Antibody Fv variants against twitching motility protein PilT

The target is PilT from Bacillota: MIKIIYGAKGSGKTKKIIEMANDSIAKELGDIVFIADTSRYIHEIKYQIRFTNTKESNIKSEDGFIGFIQGMQEANYDIRLFFIDGLARMIGKSIAEMKSCFDRLIQISNKTEATFVLTISEDYEKLPDFIKQFIDKKD

Starting Fv, with heavy chain (HC) and light chain (LC) each numbered sequentially: VH: QVQLVQSGAEVKKPGASVKVSCKASGYNFILYQIHWVRQAPGQGLEWMGYIRTFSGSTKYNEKFRGKATMTSDTSASTAYMELSSLRSDDTAVYYCARLDDLLTYFDYWGQGTTVTVSS VL: DIVMTQSPSTLSASVGDRVTITCKASQDIKYVLAWYQQKPGKAPKLLISDASTLQSGVPSRFSGSGSGTEFTLTISSLQPDDFATYFCQQLRKLPYTFGQGTKLEIK

Predicted structure:
């Protein structure tokens, strides 16, 4: 499953994804991974969650990001939840340019039953159609 | 308004099969799992399994593996559960329920489908 | 499998009474427990999620507490509409299991 937290910069997306990650500790039997492009808020993330700073891991491309996720899963982590903040900043591309990356995430999610929760710094109206499919349209 | 509407009551003979439908409305069907729960007459609730509606992948309680088959049709926003080789102890009310996507509780339930297996 | 044990199985009470139903898990489920109310011929209705979070539209006379392995549902002043069967459910680990139920009857 792919889940999207969207909104303009400063709309509280990072606070929301951190809260969701911390809340999920009680609700999941497997490992939880938080992936970010900064360690600025690592102290807000509970110790049971594996935190990864992609700048420290030198992850700069879509292939690198996907390879990193697959590598963690091949090491036999029982990972059911990935929380990803700042994907566009990690890669240096707009989300609109990353359809193939999301297609690969969908394939991984289907194969492994992992859920990917991602933040996207855009208003709903500016989101690509391939992202809108992951948003609950009930207002 | 989130709603799960199940197919009507069924009366079957031993050895037959039955397919119960669960039509979802008022939300994005692919974002939630559909779980199935049975309640035998005068008995408690028993979790049977689920389907991830986006991928079609399923997980079954071992008790119902081989008895129940769960499927979905995303274009119709409908989940299905088929019970095979019916016996009299399969007589029960069968519920579908939606699970929140970050998982804590069944927030919406179908009205139930009574399946009666008798000679 | 995590076994959920409710007590009592049947509870007789009068309107205005305070009643308490308990649910015990065979292993630590943190706070990942829901309470449901079921009336005859109806689907279960979610009352309480995460052991203590009251669902929207549920009267404030209902409350839940507990964590780990022991949980309670309390109705502070029983009303006629509250006579029903109550179930707990753990959603910590598959298979998701229910308690056997507590039937709340008019005394």
């Amino acid at each position: 499953m792919i889940k999207i937290i969207y909104g303009a910069k400063g709309s509280g997306k990072t606070k929301k994804i951190i809260e969701m990650a911390n809340d999920s500790i009680a609700k999941e039997l497997g490992d939880i991974v938080f992936i970010a492009d900064t360690s600025r808020y690592i102290h807000e993330i509970k110790y049971q969650i594996r935190f990864t700073n992609t700048k420290e891991s030198n992850i700069k491309s879509e292939d690198g990001f996907i390879g990193f996720i697959q590598g963690m899963q091949e090491a036999n982590y029982d990972i059911r939840l990935f929380f990803i903040d700042g994907l566009a900043r990690m890669i240096g591309k707009s989300i609109a340019e990353m359809k193939s990356c999301f297609d690969r995430l969908i394939q991984i999610s289907n194969k492994t039953e992992a859920t990917f929760v991602l933040t996207i710094s855009e208003d709903y109206e500016k989101l690509p159609d391939f992202i809108k499919q992951f948003i609950d349209k009930k207002d | 308004q989130v709603q799960l509407v199940q197919s009507g009551a069924e009366v079957k003979k031993p050895g037959a099969s039955v397919k119960v439908s669960c039509k979802a409305s008022g939300y994005n069907f692919i974002l939630y799992q559909i779980h199935w729960v049975r309640q035998a007459p005068g008995q408690g609730l028993e979790w049977m399994g689920y389907i991830r509606t986006f991928s079609g992948s399923t997980k079954y309680n071992e008790k119902f593996r081989g008895k129940a088959t769960m499927t979905s049709d995303t274009s119709a926003s409908t989940a299905y559960m088929e019970l095979s080789s019916l016996r009299s102890d399969d007589t029960a009310v069968y519920y579908c329920a939606r699970l929140d996507d970050l998982l804590t509780y069944f927030d919406y339930w179908g009205q139930g489908t009574t399946v009666t297996v008798s000679s | 499998d995590i076994v959920m044990t409710q007590s009592p199985s049947t509870l007789s009470a009068s309107v205005g009474d305070r009643v308490t139903i308990t649910c015990k898990a065979s292993q630590d489920i943190k706070y990942v427990l829901a309470w449901y109310q079921q009336k005859p011929g109806k689907a279960p209705k979610l009352l309480i999620s995460d052991a203590s979070t009251l669902q929207s539209g549920v009267p404030s006379r209902f409350s839940g507490s507990g964590s780990g392995t022991e949980f309670t549902l309390t109705i502070s002043s029983l009303q006629p509409d509250d006579f029903a069967t109550y179930f707990c459910q753990q959603l910590r680990k598959l298979p998701y299991t229910f308690g056997q139920g507590t039937k709340l009857e008019i005394k």

All structures and outcomes here are computed predictions, and none is measured.

1. The first candidate changes LC Arg92 to Asn in CDR-L3. The arginine rests against target Ala26 and hydrogen-bonds to its backbone. By the model, this variant is far less likely to bind, so the starting Fv remains the parent sequence. No reliable binding pose emerges, perhaps because asparagine is too short to reach that backbone.

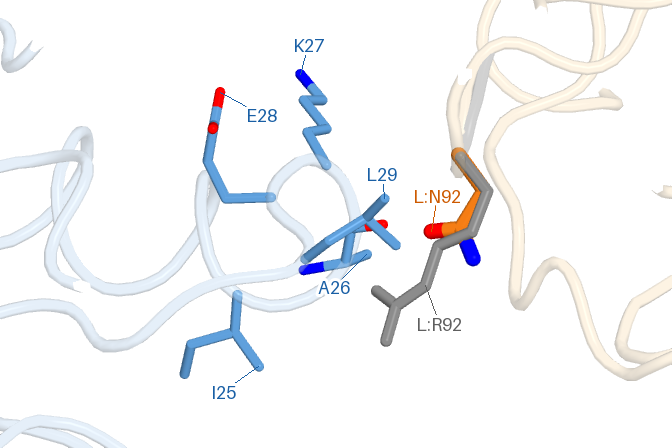
LC Arg92 to Asn, overlaid on the parent pose near target Ile25 to Leu29, with the old side chain gray, the new one orange and target residues blue. Dashes in these pictures mark polar contacts in a single prediction; the text goes by what most predictions agree on, which may be fewer bonds.

2. In CDR-H3, HC Asp101 to Val replaces a residue that forms a salt bridge with target Lys3. The change is expected to enhance affinity greatly and becomes part of the parent sequence. Valine only grazes target Thr115, while HC Ile30 gains contact with target Phe134. These contacts hardly explain so large a gain, but partly burying the aspartate may cost more than its salt bridge returns.

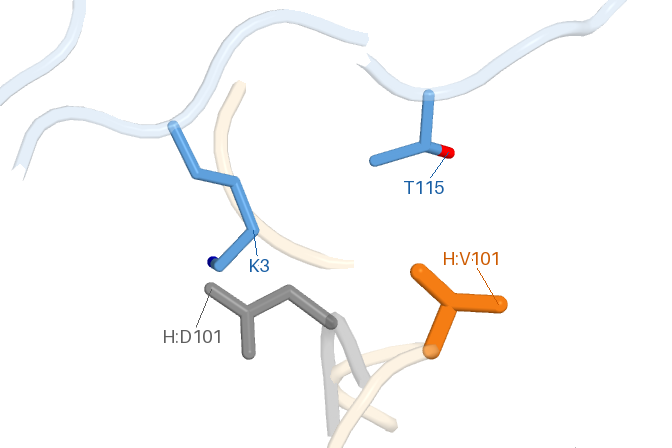
HC Asp101 to Val, with target Lys3 and Thr115.

3. LC Tyr31 to Arg alters a CDR-L1 residue that lies against target Ala26 and hydrogen-bonds to the backbone of target Asp23. This candidate is predicted to bind worse and is dropped. Arginine finds no lasting partner, and HC Ser55 loses target Asn110, although LC Arg92 picks up target Glu28. A flexible chain probably cannot reproduce the ring's flat surface and well-placed hydroxyl.

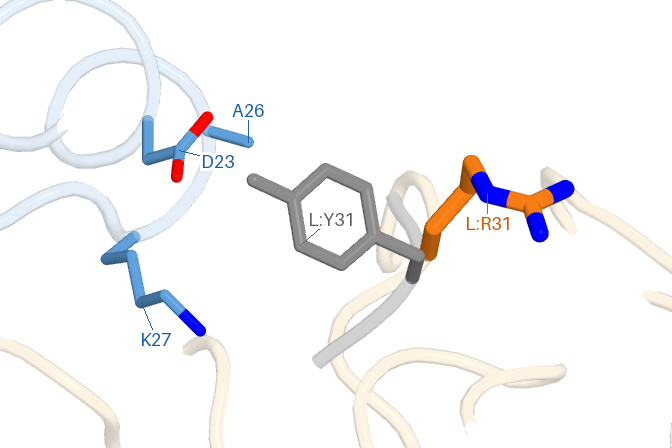
LC Tyr31 to Arg, with target Asp23, Ala26 and Lys27.

4. Next door, LC Val32 to Ala trims a side chain touching target Ala26 and Lys27. A large reduction in affinity is expected, and valine stays. Alanine makes no consistent contact, and LC Lys30 and Tyr31 also lose their hold, while LC Arg92 gains target Glu28. Valine's bulk seems to seat this whole stretch of CDR-L1.

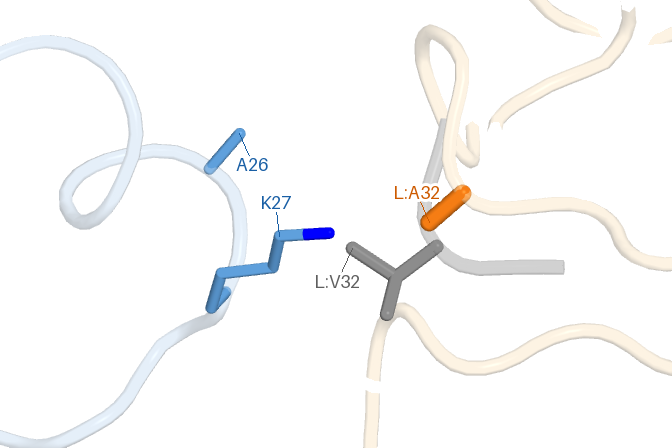
LC Val32 to Ala, with target Ala26 and Lys27.

5. HC Leu31 to Arg puts a charge in CDR-H1, where leucine nestles against target Phe134, Ile135 and Asp136. The model makes binding far less likely, so the parent sequence is kept. The variant cannot be placed on the target with confidence. Despite the nearby aspartate, this largely nonpolar patch probably suits a compact hydrocarbon better than a long, charged chain.

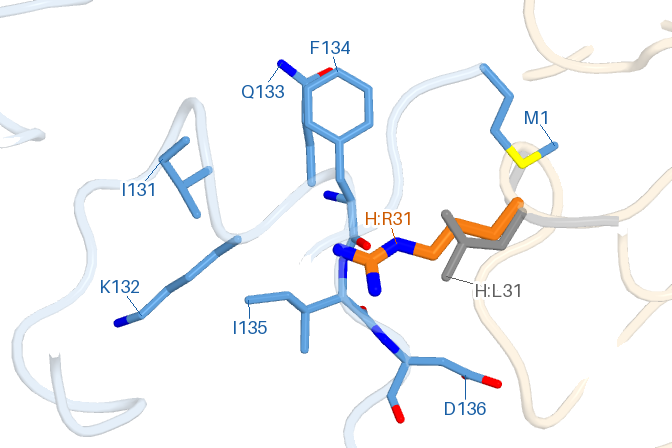
HC Leu31 to Arg, overlaid on the parent pose, with target Met1 and Ile131 through Asp136.

6. LC Tyr31 to Lys again replaces the ring that meets target Ala26 and the Asp23 backbone. The change is expected to reduce affinity and is not retained. Lysine does not settle on the target, and HC Asn28 loses its hydrogen bond to target Ile135 and its packing against Asp136. As with arginine, length and positive charge appear to be poor substitutes for tyrosine's shape.

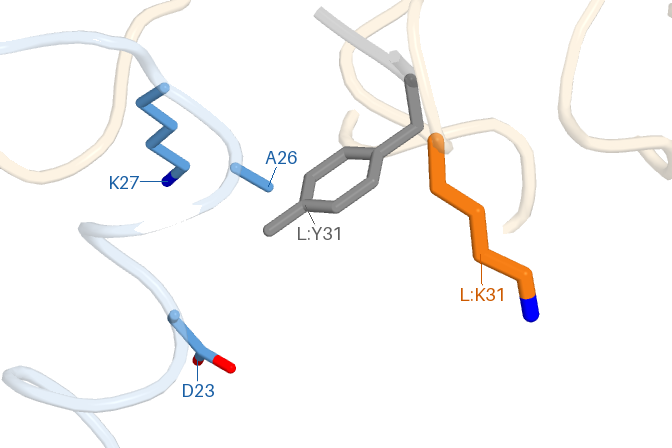
LC Tyr31 to Lys, with target Asp23, Ala26 and Lys27.

7. In CDR-H2, HC Ser55 to Gln lengthens a small residue that sits against target Asn110. Predicted binding is worse, and serine remains. Glutamine still touches Asn110, so the contacts do not explain the loss, though space here may be tight.

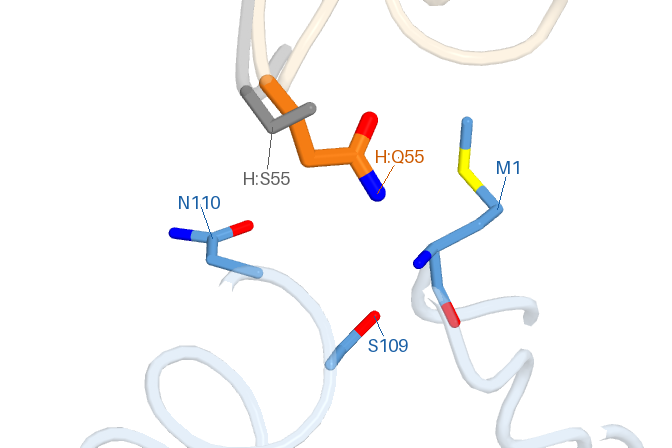
HC Ser55 to Gln, with target Met1, Ser109 and Asn110.

8. HC Thr104 to Val exchanges a hydroxyl for a methyl group where CDR-H3 leans on target Lys27. This candidate is predicted to bind better and becomes the parent sequence. Valine keeps the Lys27 contact and HC Leu102 gains target Val117, while LC Arg92 stops packing against target Ala26 but keeps its hydrogen bond. A nonpolar group of the same shape plausibly better matches the lysine's hydrocarbon stem.

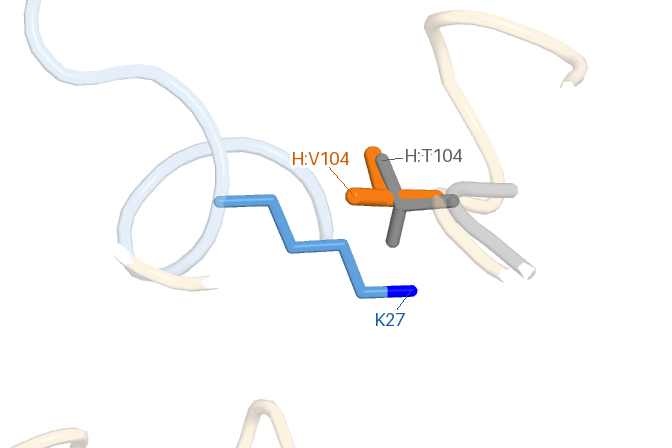
HC Thr104 to Val, with target Lys27.

9. HC Ser55 to Leu places a hydrophobic side chain where serine meets target Asn110. By the model, the result is less likely to bind, and it is set aside. Leucine maintains that contact, but HC Phe54 loses Asn110, and HC Arg52 and Ser57 lose their hydrogen bonds to target Glu113. Since polar glutamine also fares worse, size is the likelier problem.

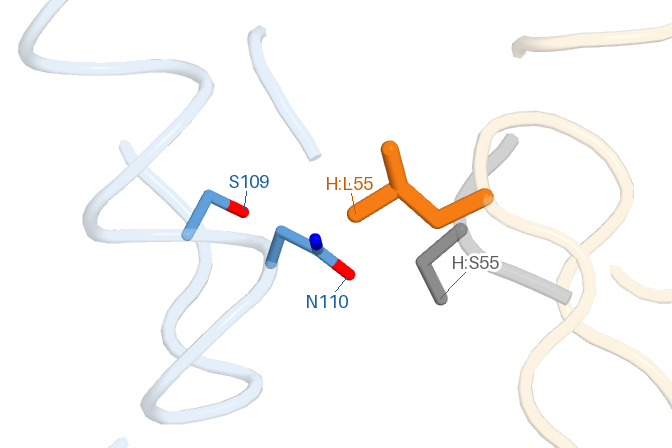
HC Ser55 to Leu, with target Ser109 and Asn110.

10. HC Leu103 to Lys changes a CDR-H3 residue whose backbone hydrogen-bonds to target Lys27. Expected affinity is about the same, and the parent sequence keeps leucine. Lysine makes the same bond, which suggests that the main chain matters more here than the side chain.

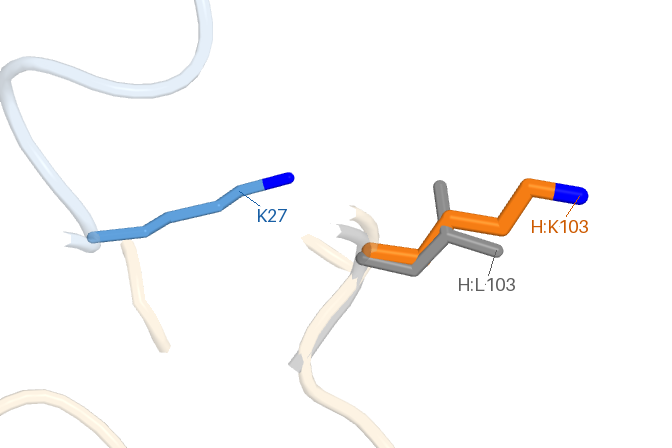
HC Leu103 to Lys, with target Lys27.

11. LC Lys30 to Ser shortens a CDR-L1 residue in contact with target Ala26. The model finds binding about equally likely, so lysine is retained. Serine only brushes Ala26, and LC Arg92 gains contact with target Leu29. Either the lysine contributes little or the new contact offsets its loss.

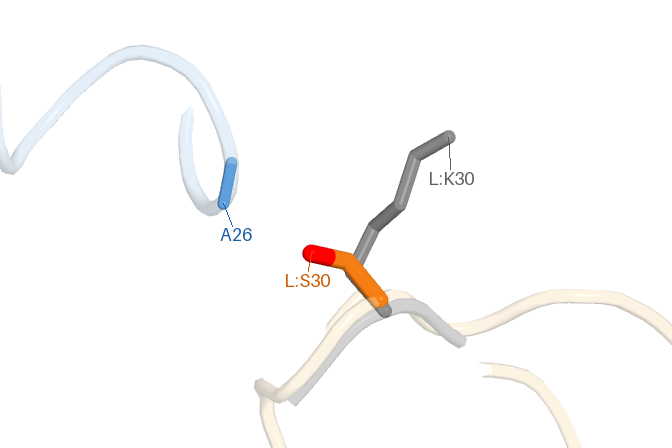
LC Lys30 to Ser, with target Ala26.

12. LC Arg92 to Tyr brings a ring to the position that hydrogen-bonds to the backbone of target Ala26. Reduced affinity is expected, and arginine stays. Tyrosine lies against target Leu29 but lacks the hydrogen bond. Together with the asparagine result, this suggests that arginine's reach and hydrogen-bond donors matter more than bulk alone.

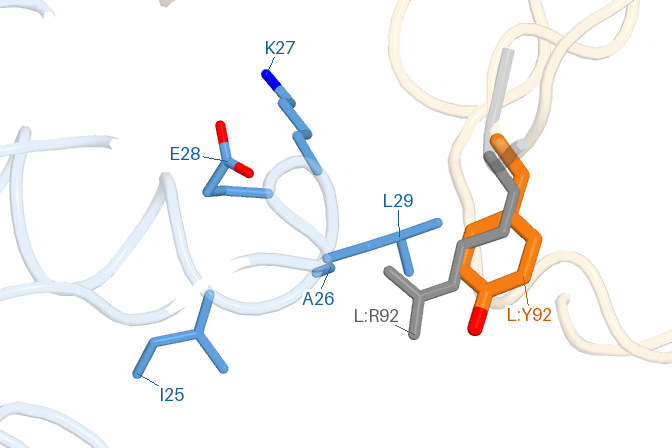
LC Arg92 to Tyr, with target Ile25 through Leu29.

13. HC Tyr105 to Pro alters a CDR-H3 residue with no persistent target contact. The candidate is predicted to bind worse and is discarded. Proline also stays clear of the target, but HC Leu102 loses target Val117, and HC Leu103 and Val104 lose target Lys27. A new salt bridge from LC Arg92 to target Glu28 does not compensate. Proline's constrained backbone, or the missing aromatic ring, probably reshapes the loop.

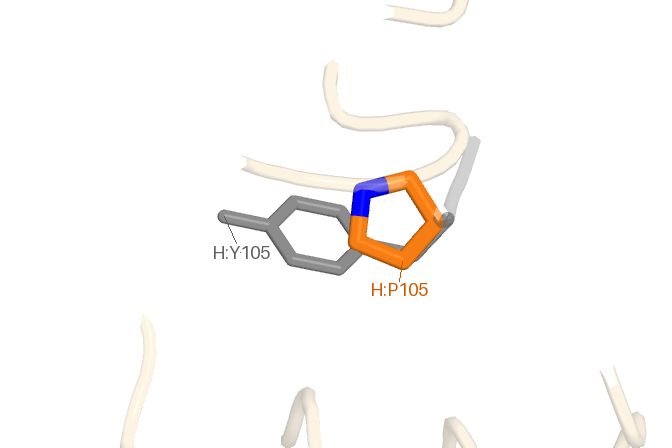
Close-up of HC Tyr105 to Pro.

14. HC Tyr105 to Phe removes only the hydroxyl from the same noncontacting residue. Predicted binding is essentially unchanged, and the parent sequence stands. Phenylalanine does not engage the target either, and the other contacts hold. The hydroxyl looks dispensable, while the ring may support the loop.

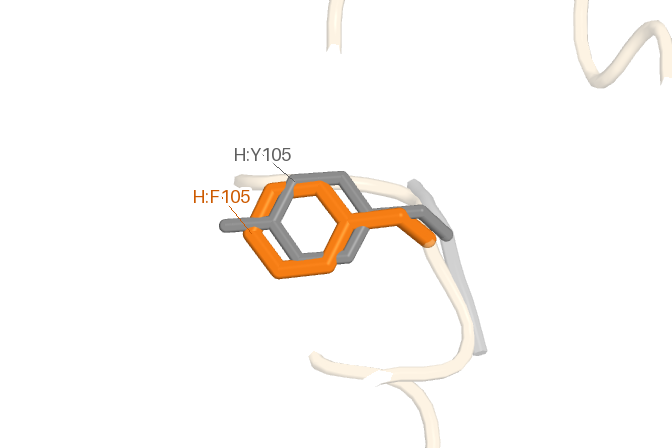
Close-up of HC Tyr105 to Phe.

15. HC Gln33 to Asp adds a negative charge in CDR-H1, where glutamine has no regular partner on the target. This change is expected to enhance affinity and is carried forward. Aspartate only just reaches target Met1, but CDR-H2 gains contacts: HC Arg52 meets target Met1, HC Phe54 meets target Ile2, and HC Ser55 hydrogen-bonds to target Glu113. Meanwhile, HC Ile30, Arg52 and Phe54 give up packing against target Phe134, Glu113 and Asn110, respectively. The benefit is probably indirect, perhaps through aspartate orienting HC Arg52.

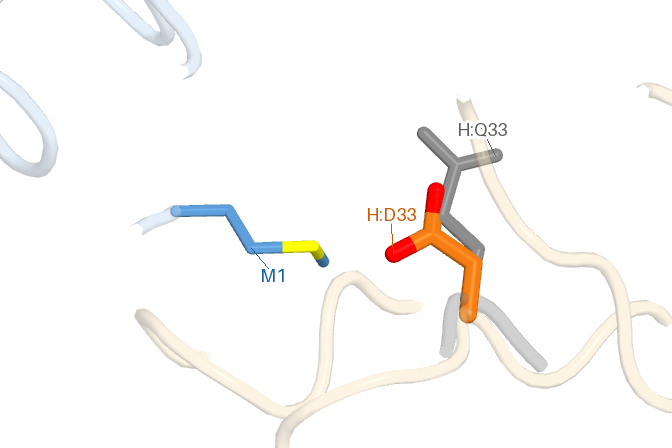
HC Gln33 to Asp, with target Met1.

The best candidate overall combines HC Gln33 to Asp, HC Asp101 to Val and HC Thr104 to Val. Its interface is modelled with confidence, and it is predicted to bind far better than the starting Fv.

Its sequence is: VH: QVQLVQSGAEVKKPGASVKVSCKASGYNFILYDIHWVRQAPGQGLEWMGYIRTFSGSTKYNEKFRGKATMTSDTSASTAYMELSSLRSDDTAVYYCARLDVLLVYFDYWGQGTTVTVSS VL: DIVMTQSPSTLSASVGDRVTITCKASQDIKYVLAWYQQKPGKAPKLLISDASTLQSGVPSRFSGSGSGTEFTLTISSLQPDDFATYFCQQLRKLPYTFGQGTKLEIK

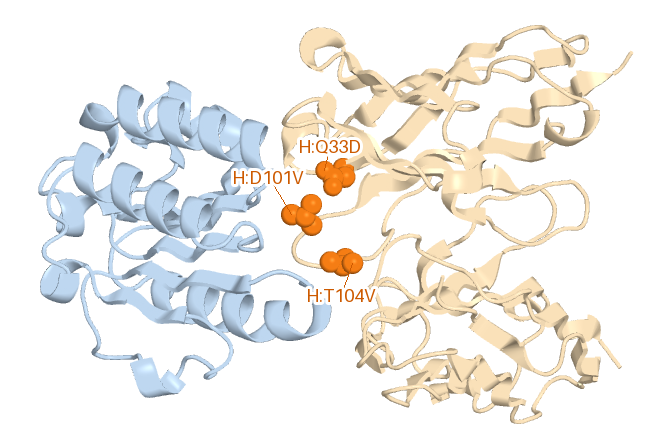
The whole final complex, with the target pale blue, the binder pale orange and the side chains that differ from the start as orange spheres.

Against this target, the predictions favor a nonpolar CDR-H3 tip, with HC Val101 on target Met1, HC Leu102 on target Lys3, Leu81 and Val117, and HC Val104 on target Lys27. In the final model, HC Asp100 and LC Asp50 form salt bridges with target Lys3 and Lys27, respectively, although neither they nor HC Leu102 are varied here. The predictions also favor leucine at HC 31 against target Phe134 and Ile135, aspartate at HC 33, and a small serine at HC 55 beside target Asn110 and Glu113. Around target Ala26, they favor the ring and hydroxyl of LC Tyr31, the branched LC Val32 and the long hydrogen-bond donor LC Arg92.

Lysine at HC 103, phenylalanine at HC 105 and serine at LC 30 appear to be tolerated. By the model, the things to avoid are positive charge at position 31 of either chain, larger residues at HC 55, a trimmed side chain at LC 32, loss of the arginine at LC 92, and proline at HC 105.